# Mutating a minibinder against an Entamoeba autophagy-related protein

The target was an autophagy-related protein from Entamoeba, possibly a single domain of it. The site ran from its N-terminal loop onto a neighboring helical surface, which mixed hydrophobic and charged side chains, and the binder was an 80-residue miniprotein. All structures and binding outcomes described here were predicted by computation, and none was measured.

Target sequence: MDPTFPINQPKLPFKQRVSFEERKAFAIQLRQKKPNYVPLVVESDGTSSAINLKKDRFFIPEGSKISDFVKVLVDKYIETDGETPISTVSVKIQTPSKAIQPSNEDTIGSLYAMYQEEDGYLYFIVYRESVFGN

Starting binder: MEILPAEELNRRIQRIGALADMYEELGYKVKIEVRLRRIDYKRDIYELYLELTAFDDDGNIVYKEGTTLYFYGKAIFPLN

Structure prediction before any mutation:
Amino acid sequence: MDPTFPINQPKLPFKQRVSFEERKAFAIQLRQKKPNYVPLVVESDGTSSAINLKKDRFFIPEGSKISDFVKVLVDKYIETDGETPISTVSVKIQTPSKAIQPSNEDTIGSLYAMYQEEDGYLYFIVYRESVFGN
Amino acid sequence: MEILPAEELNRRIQRIGALADMYEELGYKVKIEVRLRRIDYKRDIYELYLELTAFDDDGNIVYKEGTTLYFYGKAIFPLN
Repeated sequence: MDPTFPINQPKLPFKQRVSFEERKAFAIQLRQKKPNYVPLVVESDGTSSAINLKKDRFFIPEGSKISDFVKVLVDKYIETDGETPISTVSVKIQTPSKAIQPSNEDTIGSLYAMYQEEDGYLYFIVYRESVFGN
Repeated sequence: MEILPAEELNRRIQRIGALADMYEELGYKVKIEVRLRRIDYKRDIYELYLELTAFDDDGNIVYKEGTTLYFYGKAIFPLN
């Protein structure tokens, strides 16, 4: 029997893979290299309709709109099984008190200014939105 | 450490992977080495070892981190 790594182990959240001090140091260095870009983390909500992302970190221009970013996620970074249509994909920001739904016209830079975490990353949860009933 | 829980092994591997990606995003060159080496010749115990090294443009090491993933052996994990 080959002693192998258990293949069923879930992908851990970014905060569980890298310490706070390390995340903070990296975000500072990224911002120093490109001050007009925003470091992001995008993770699925882990539900039965969970979205599989090809990567969970992004570093994009602060002027990018949420609508454009979500389109990029859908077009390039969400894996499809070919059987389930991607009807509506949305992002939200989870704060300790509430979930924030950004509007399509919000820029990444404005959201970063308001909602960056103490480690210097802006965190989104990506999810499939129910479209039934409007 | 004789045997690691699956969750701890997963965490160690995923940490090394995340750090490698992050150093590459900052522009460093990154090397990951994996070794299986015998560490106890009497008991025939082997170690699977994973090591990340990041280098600047001049070839200087700016970061190094290694971790043991498994111990294999007839007393712990018989190899067939």

The binder's first helix lay along the site, with its early turns against the target's loop, from F5 to L12, and its later turns near the target's F14, F26 and R57. Each step mutated the best design so far and was compared with it.

## Step 1: N10M + L26G

The binder's N10 touched the target's Q9 and hydrogen-bonded to the backbone of P10. Binder L26, at the end of the first helix, rested against target F26, Q29 and L30, and its backbone hydrogen-bonded to K33.

Carrying N10M + L26G, the binder was predicted to bind far worse, with no reliable placement on the target. Methionine cannot replace an amide's hydrogen bond, and glycine removes a hydrophobic side chain while loosening a helix. Either could have been responsible, and both were dropped.

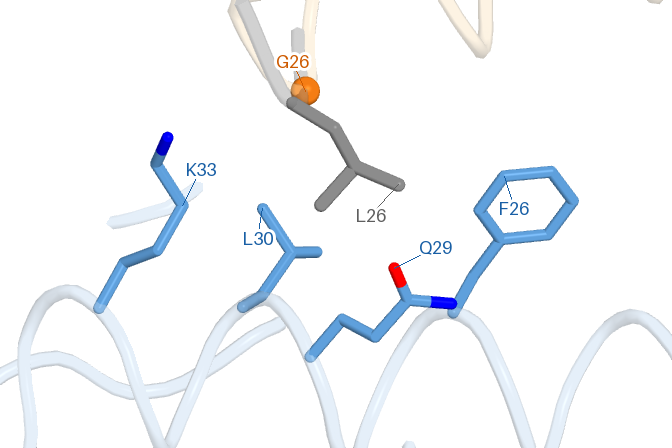
L26G overlaid on the earlier design's pose near target F26, Q29, L30 and K33, with the old side chain gray, the new one orange and target residues blue. Each close-up shows one of several predicted models, with close polar atoms joined by dashes; the text goes by what most predictions agree on, which may be fewer bonds.

## Step 2: N10S + Q14D

Both binder amides hydrogen-bonded to the target's loop backbone, N10 at P10 and Q14 at P10 and L12. Q14 also leaned on target K11, L12 and R17.

This pair drew a prediction of a large affinity loss, and no dependable pose emerged. Serine and aspartate are shorter than the residues they replaced, and aspartate cannot donate a hydrogen bond to a backbone carbonyl, so the grip on the loop may have failed. The starting design stayed.

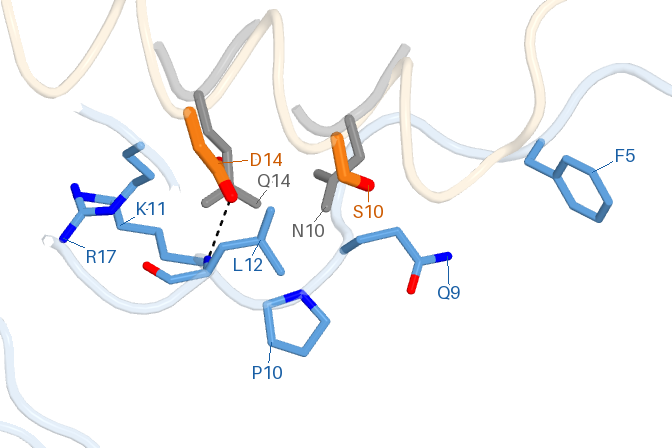
Q14D and N10S with target F5, Q9, P10, K11, L12 and R17.

## Step 3: A18T

The binder's A18, midway along the first helix, touched only the target's R17.

Predicted binding improved, and A18T was carried forward. The threonine kept that contact, added a hydrogen bond to R17 and reached target F14 and V18. Elsewhere, binder R15 gained a hydrogen bond to the backbone of target R17, while binder A6 left target P6. With a methyl group and a hydroxyl, threonine probably suited a spot that was partly greasy and partly polar.

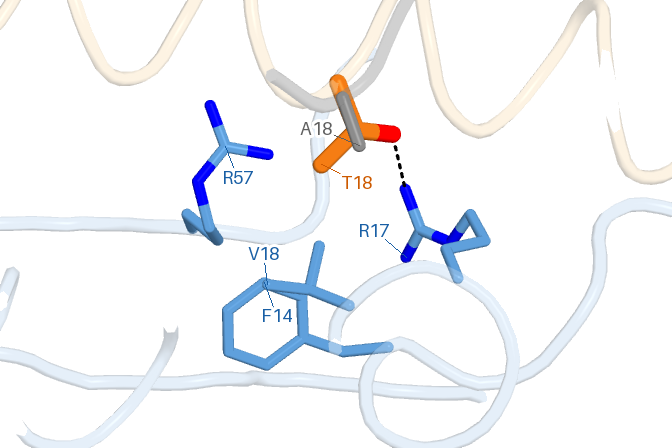
A18T with target F14, R17, V18 and R57.

## Step 4: L26D + P78H

Binder L26 lay against the target's F26, Q29 and L30, whereas binder P78, in the second helix, had no lasting contact.

The variant probably bound much less strongly, as the prediction could not settle on a pose, and it was discarded. Pressing a charged aspartate against phenylalanine and leucine is costly, which made L26D the likelier cause, although P78H could have contributed.

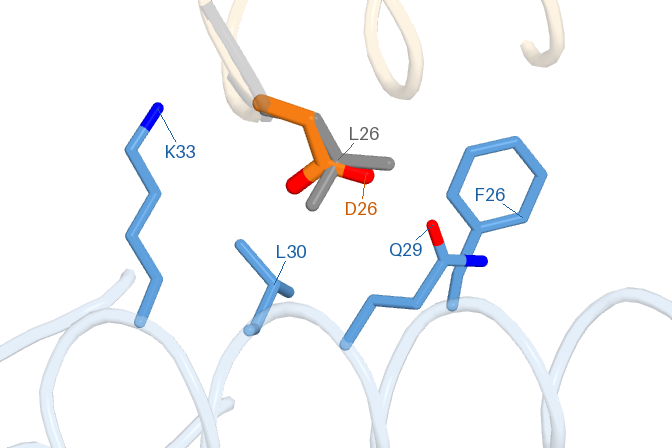
L26D overlaid on the earlier design's pose near target F26, Q29, L30 and K33.

## Step 5: M22I

The binder's M22 nestled among the target's F14, V18, F26 and R57.

In the prediction, M22I seemed to make little difference, so methionine stayed. Isoleucine still reached target F14, F26 and R57, but both it and binder T18 lost touch with V18. This patch apparently accepted either hydrophobic shape.

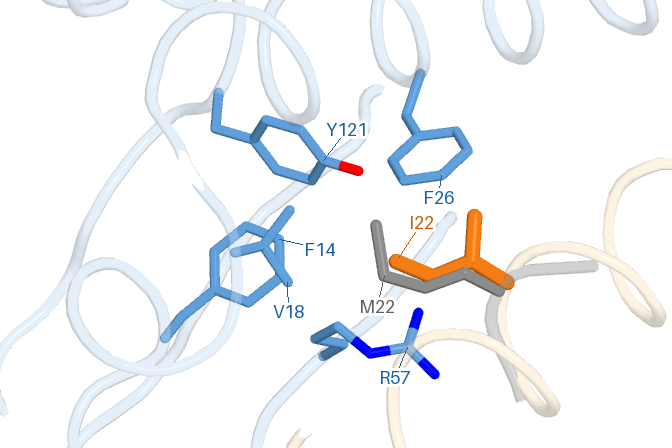
M22I with target F14, V18, F26, R57 and Y121.

## Step 6: L26F

This mutation enlarged the binder leucine that sat against target F26, Q29 and L30.

Carrying L26F, the binder was expected to bind far worse, and leucine was retained. The binder adopted a different pose, with its new ring against target F58, F69, V72 and Y77 and its backbone hydrogen-bonded to K76. The original spot probably had no room for the ring. Together with the glycine and aspartate variants, this suggested a need for leucine's size as well as its hydrophobicity.

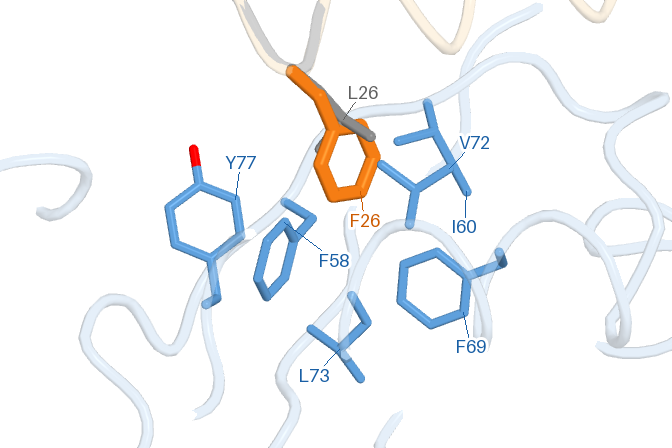
L26F with the two binders superimposed, near target F58, I60, F69, V72, L73 and Y77.

## Step 7: R15A + Y70H

Binder R15 formed a salt bridge with the target's E22 and a hydrogen bond to the backbone of R17. Binder Y70, on the third strand, by now had no consistent contact.

The prediction pointed to roughly unchanged affinity, and neither mutation was kept. In a shifted pose, the alanine touched target R17 and the histidine made no lasting contact. Binder R11 gained a hydrogen bond to the backbone of target Q16, while binder N10 lost its bond to target P10. The salt bridge looked dispensable, perhaps because water competes for exposed charges, or because the shift compensated.

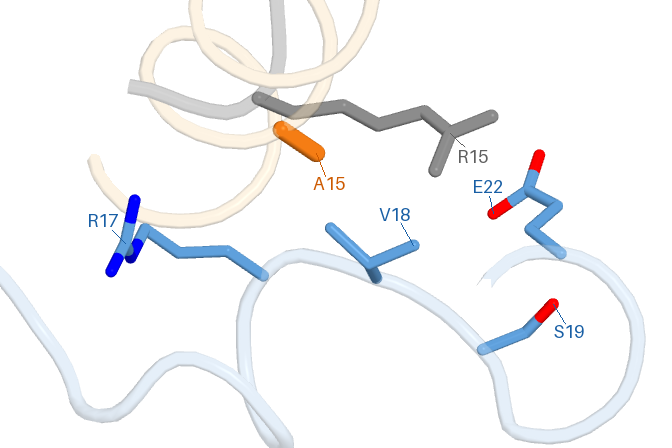
R15A with target R17, V18, S19 and E22.

## Step 8: L19G

The binder's L19, within the first helix, touched the target's F26.

Computed binding weakened sharply, and L19G was set aside. Glycine made no stable contact, and binder N10 and R15 lost their hydrogen bonds to the target backbone, although binder L36 and I76 picked up target F5. Glycine could have hurt by removing packing or by destabilizing the helix.

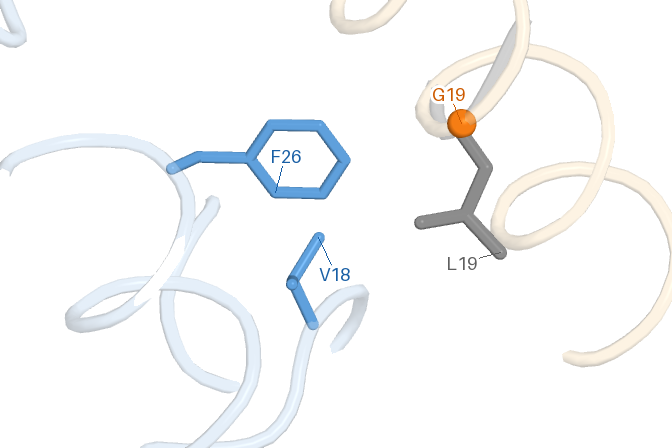
L19G with target V18 and F26.

## Step 9: L19V

The same binder leucine, beside target F26, was now shortened to valine.

The L19V variant probably bound about as strongly, according to the prediction, and leucine stayed. Valine also failed to hold contact with target F26, so that contact alone could hardly explain the glycine result. More likely, this position needed a side chain to support the binder's own helix and fold.

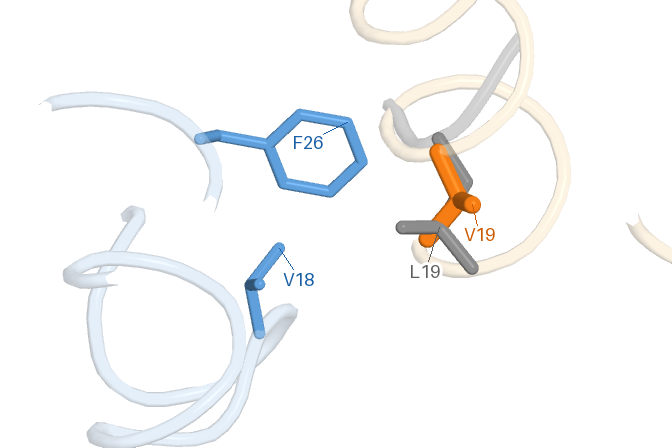
L19V with target V18 and F26.

## Step 10: R37S + G66P

Binder R37 and G66, on the first and third strands, had no persistent contact with the target.

The pair seemed to help predicted binding, and both mutations joined A18T. Neither new residue engaged the target. The pose shifted, and binder R15 lost its hydrogen bond to the backbone of target R17, so the contacts did not explain the gain. An effect on the binder's own shape was possible, but neither mutation was tried alone.

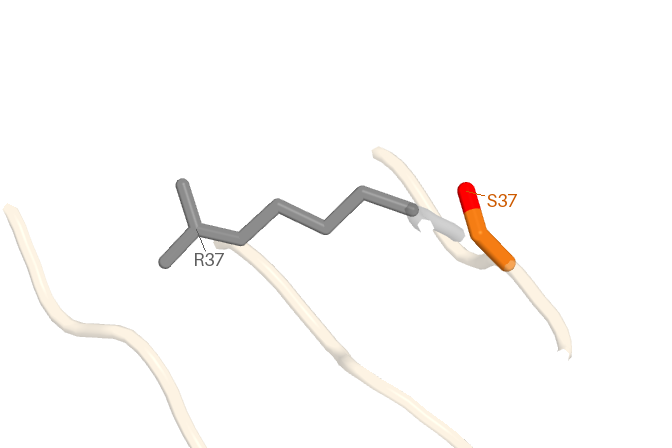
R37S with the two binders superimposed and no target residue near enough to draw.

## Step 11: R15Y + D21Y + Y23L

All three binder residues sat on the first helix. R15 touched target R17 and paired with E22, D21 paired with target R57, and Y23 rested on target F26.

With these mutations, the binder was predicted to bind far worse and had no trustworthy pose, so they were dropped. Since losing the arginine had been tolerated in step 7, suspicion fell on the added tyrosine bulk, the lost pairing with target R57 or the missing ring at binder position 23.

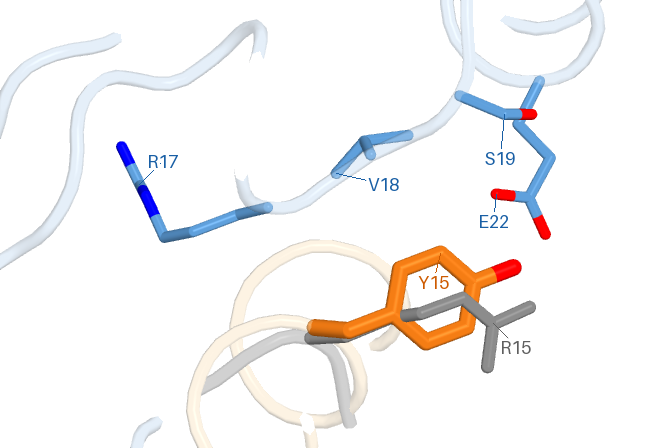
R15Y overlaid on the earlier design's pose near target R17, V18, S19 and E22.

## Step 12: I13Y + E25K

In the best design so far, binder I13 touched the target's F5, and binder E25 formed a salt bridge with the target's R57.

The forecast was a loss of affinity, and the pair was not kept. The tyrosine held on to target F5 and added I7, while the lysine gave up the salt bridge and only grazed target L30 and K33. Reversing a charge next to an arginine was the more plausible cause, though the tyrosine's effect was not isolated.

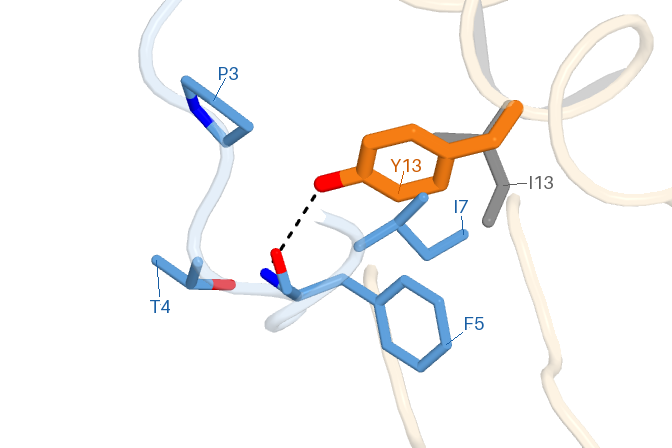
I13Y with target P3, T4, F5 and I7.

## Step 13: Q14H + E25Y

Binder Q14 hydrogen-bonded to the target backbone at P10 and L12, and binder E25 paired with target R57.

Modelled binding was greatly weakened, and the variant was discarded. Histidine still touched target K11 and R17 but lost the backbone bonds. Tyrosine traded the salt bridge for hydrogen bonds to target K55 and the R57 backbone, and binder R15 regained its bond to target R17. These additions apparently could not replace the glutamine's precise reach, the glutamate's charge, or both.

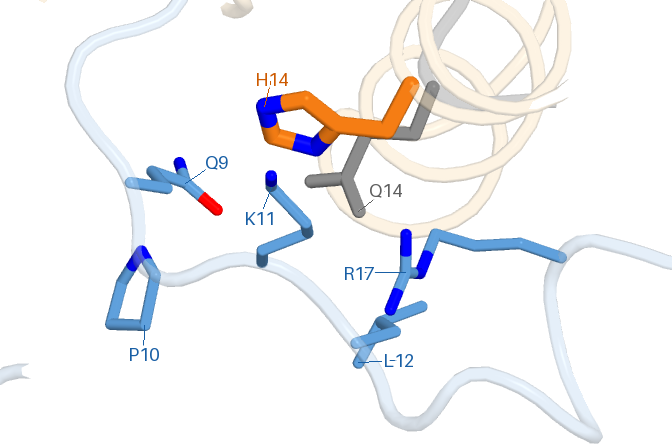
Q14H with target Q9, P10, K11, L12 and R17.

## Step 14: R11W + R15N + T18F

Binder R11 lay on target L12, and binder R15 met target R17 and E22. Binder T18 fitted against target F14 and V18 while hydrogen-bonding to R17.

The variant was expected to bind much less strongly and was not carried forward. It took a different pose, with the tryptophan on target L30, R57 and F59, the asparagine hydrogen-bonded to the F59 backbone, and the phenylalanine among target F58, I60, F69, V72 and Y77. As in step 6, a large ring may not have fitted the original site, though no single mutation could be blamed.

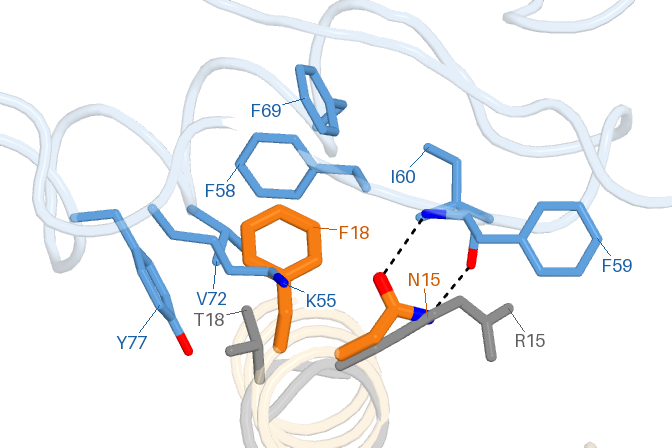
T18F and R15N with the two binders superimposed, near target K55, F58, F59, I60, F69, V72 and Y77.

## Step 15: L9N + N80M

Neither binder L9, early in the first helix, nor the C-terminal N80 held a regular contact at this stage.

The changes seemed to do little to predicted binding and were not kept. Both new side chains stayed clear of the target, which probably explained the tolerance, and binder R15 recovered its hydrogen bond to the backbone of target R17.

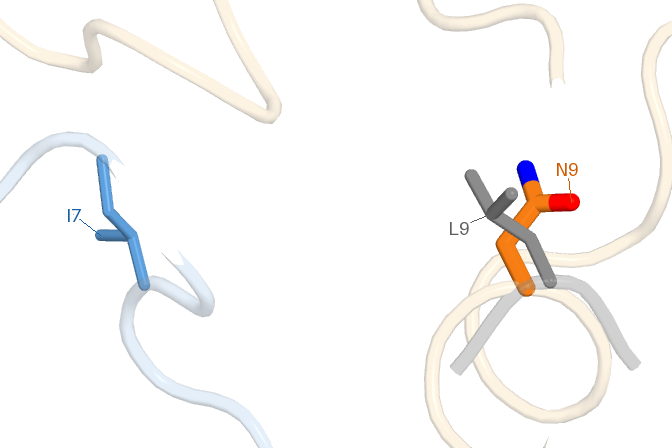
L9N with target I7.

## Step 16: V34E + K74E + P78E

Binder V34, on the first strand, and K74 and P78, in the second helix, all lacked lasting contact with the target.

Carrying the three glutamates, the binder was predicted to bind better, and all were kept. Binder E34 settled against target P3 and T4, hydrogen-bonding to the T4 side chain and the backbone of T4 and F5. Binder E78 merely brushed target Q9, and binder E74 remained free. Binder I13, I16 and V30 gained contacts with target I7, P3 and M1, respectively, while binder Q14 left target K11.

A carboxylate readily accepts hydrogen bonds from backbone amides and hydroxyls, so E34 may have pinned down the target's N-terminal tail. Its share of the gain was not isolated.

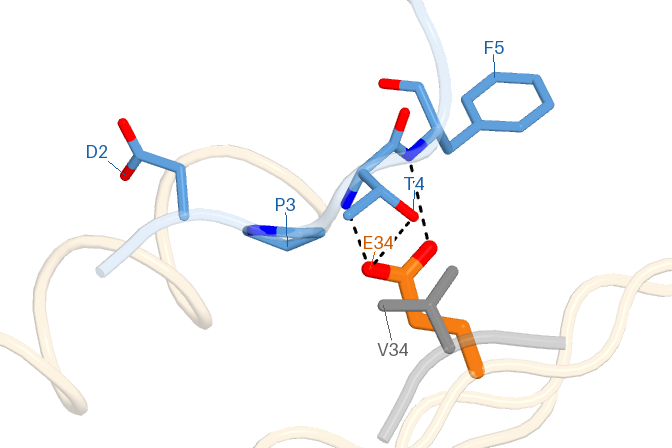
V34E with target D2, P3, T4 and F5.

## Step 17: R11S + Q14I + N80F

Binder R11 rested on target L12, and binder Q14 still bonded to the target backbone at P10 and L12. Binder N80 now touched target P6 and hydrogen-bonded to its backbone.

The prediction indicated a large affinity loss, and the mutations were dropped. Serine only skimmed target L12 and Q16, isoleucine kept just R17, and phenylalanine touched P6 without the hydrogen bond. Binder I13 and I16 lost target P3, and binder R15 lost target R17. Neither isoleucine nor phenylalanine can hydrogen-bond like an amide, so the hold on the loop probably loosened.

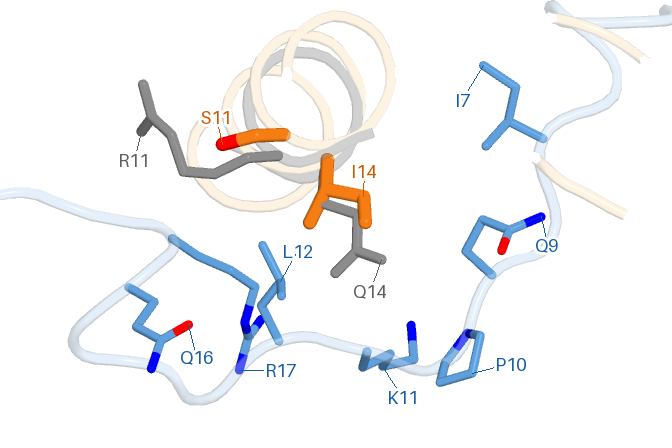
Q14I and R11S with target I7, Q9, P10, K11, L12, Q16 and R17.

## The resulting design

The best design overall came from step 16 and carried A18T + V34E + R37S + G66P + K74E + P78E. It was predicted to bind far better than the starting design, with a confidently modelled interface.

Final binder: MEILPAEELNRRIQRIGTLADMYEELGYKVKIEERLSRIDYKRDIYELYLELTAFDDDGNIVYKEPTTLYFYGEAIFELN

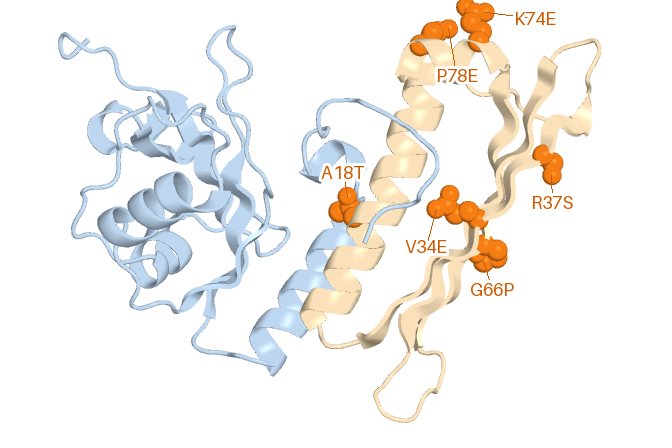
The whole final complex, with the target pale blue, the binder pale orange and side chains that differ from the start as orange spheres.

## What this target wants from a binder

The predictions favored a helix with modestly sized side chains against the target's F14, V18, F26 and L30. On the binder, that meant threonine at 18, methionine or isoleucine at 22, and leucine at 26, with leucine or valine at 19 in support.

They also favored polar groups that could reach the target's loop backbone. Binder Q14 was the strongest candidate, since every variant replacing it fared far worse, though always alongside other mutations. Binder E34 was part of an improvement that extended this hold to the target's N-terminal tail, where binder I13 and I16 supplied hydrophobic packing. Acidic residues at binder positions 21 and 25 appeared to suit target R57, whereas the salt bridge from binder R15 looked optional.

The clearest things to avoid were glycine at binder position 19 and phenylalanine at 26. Combined mutations also argued against glycine or aspartate at 26, a large ring at 18 and a positive charge at 25. In these predictions, extra hydrophobic bulk was no substitute for side chains that fitted the site.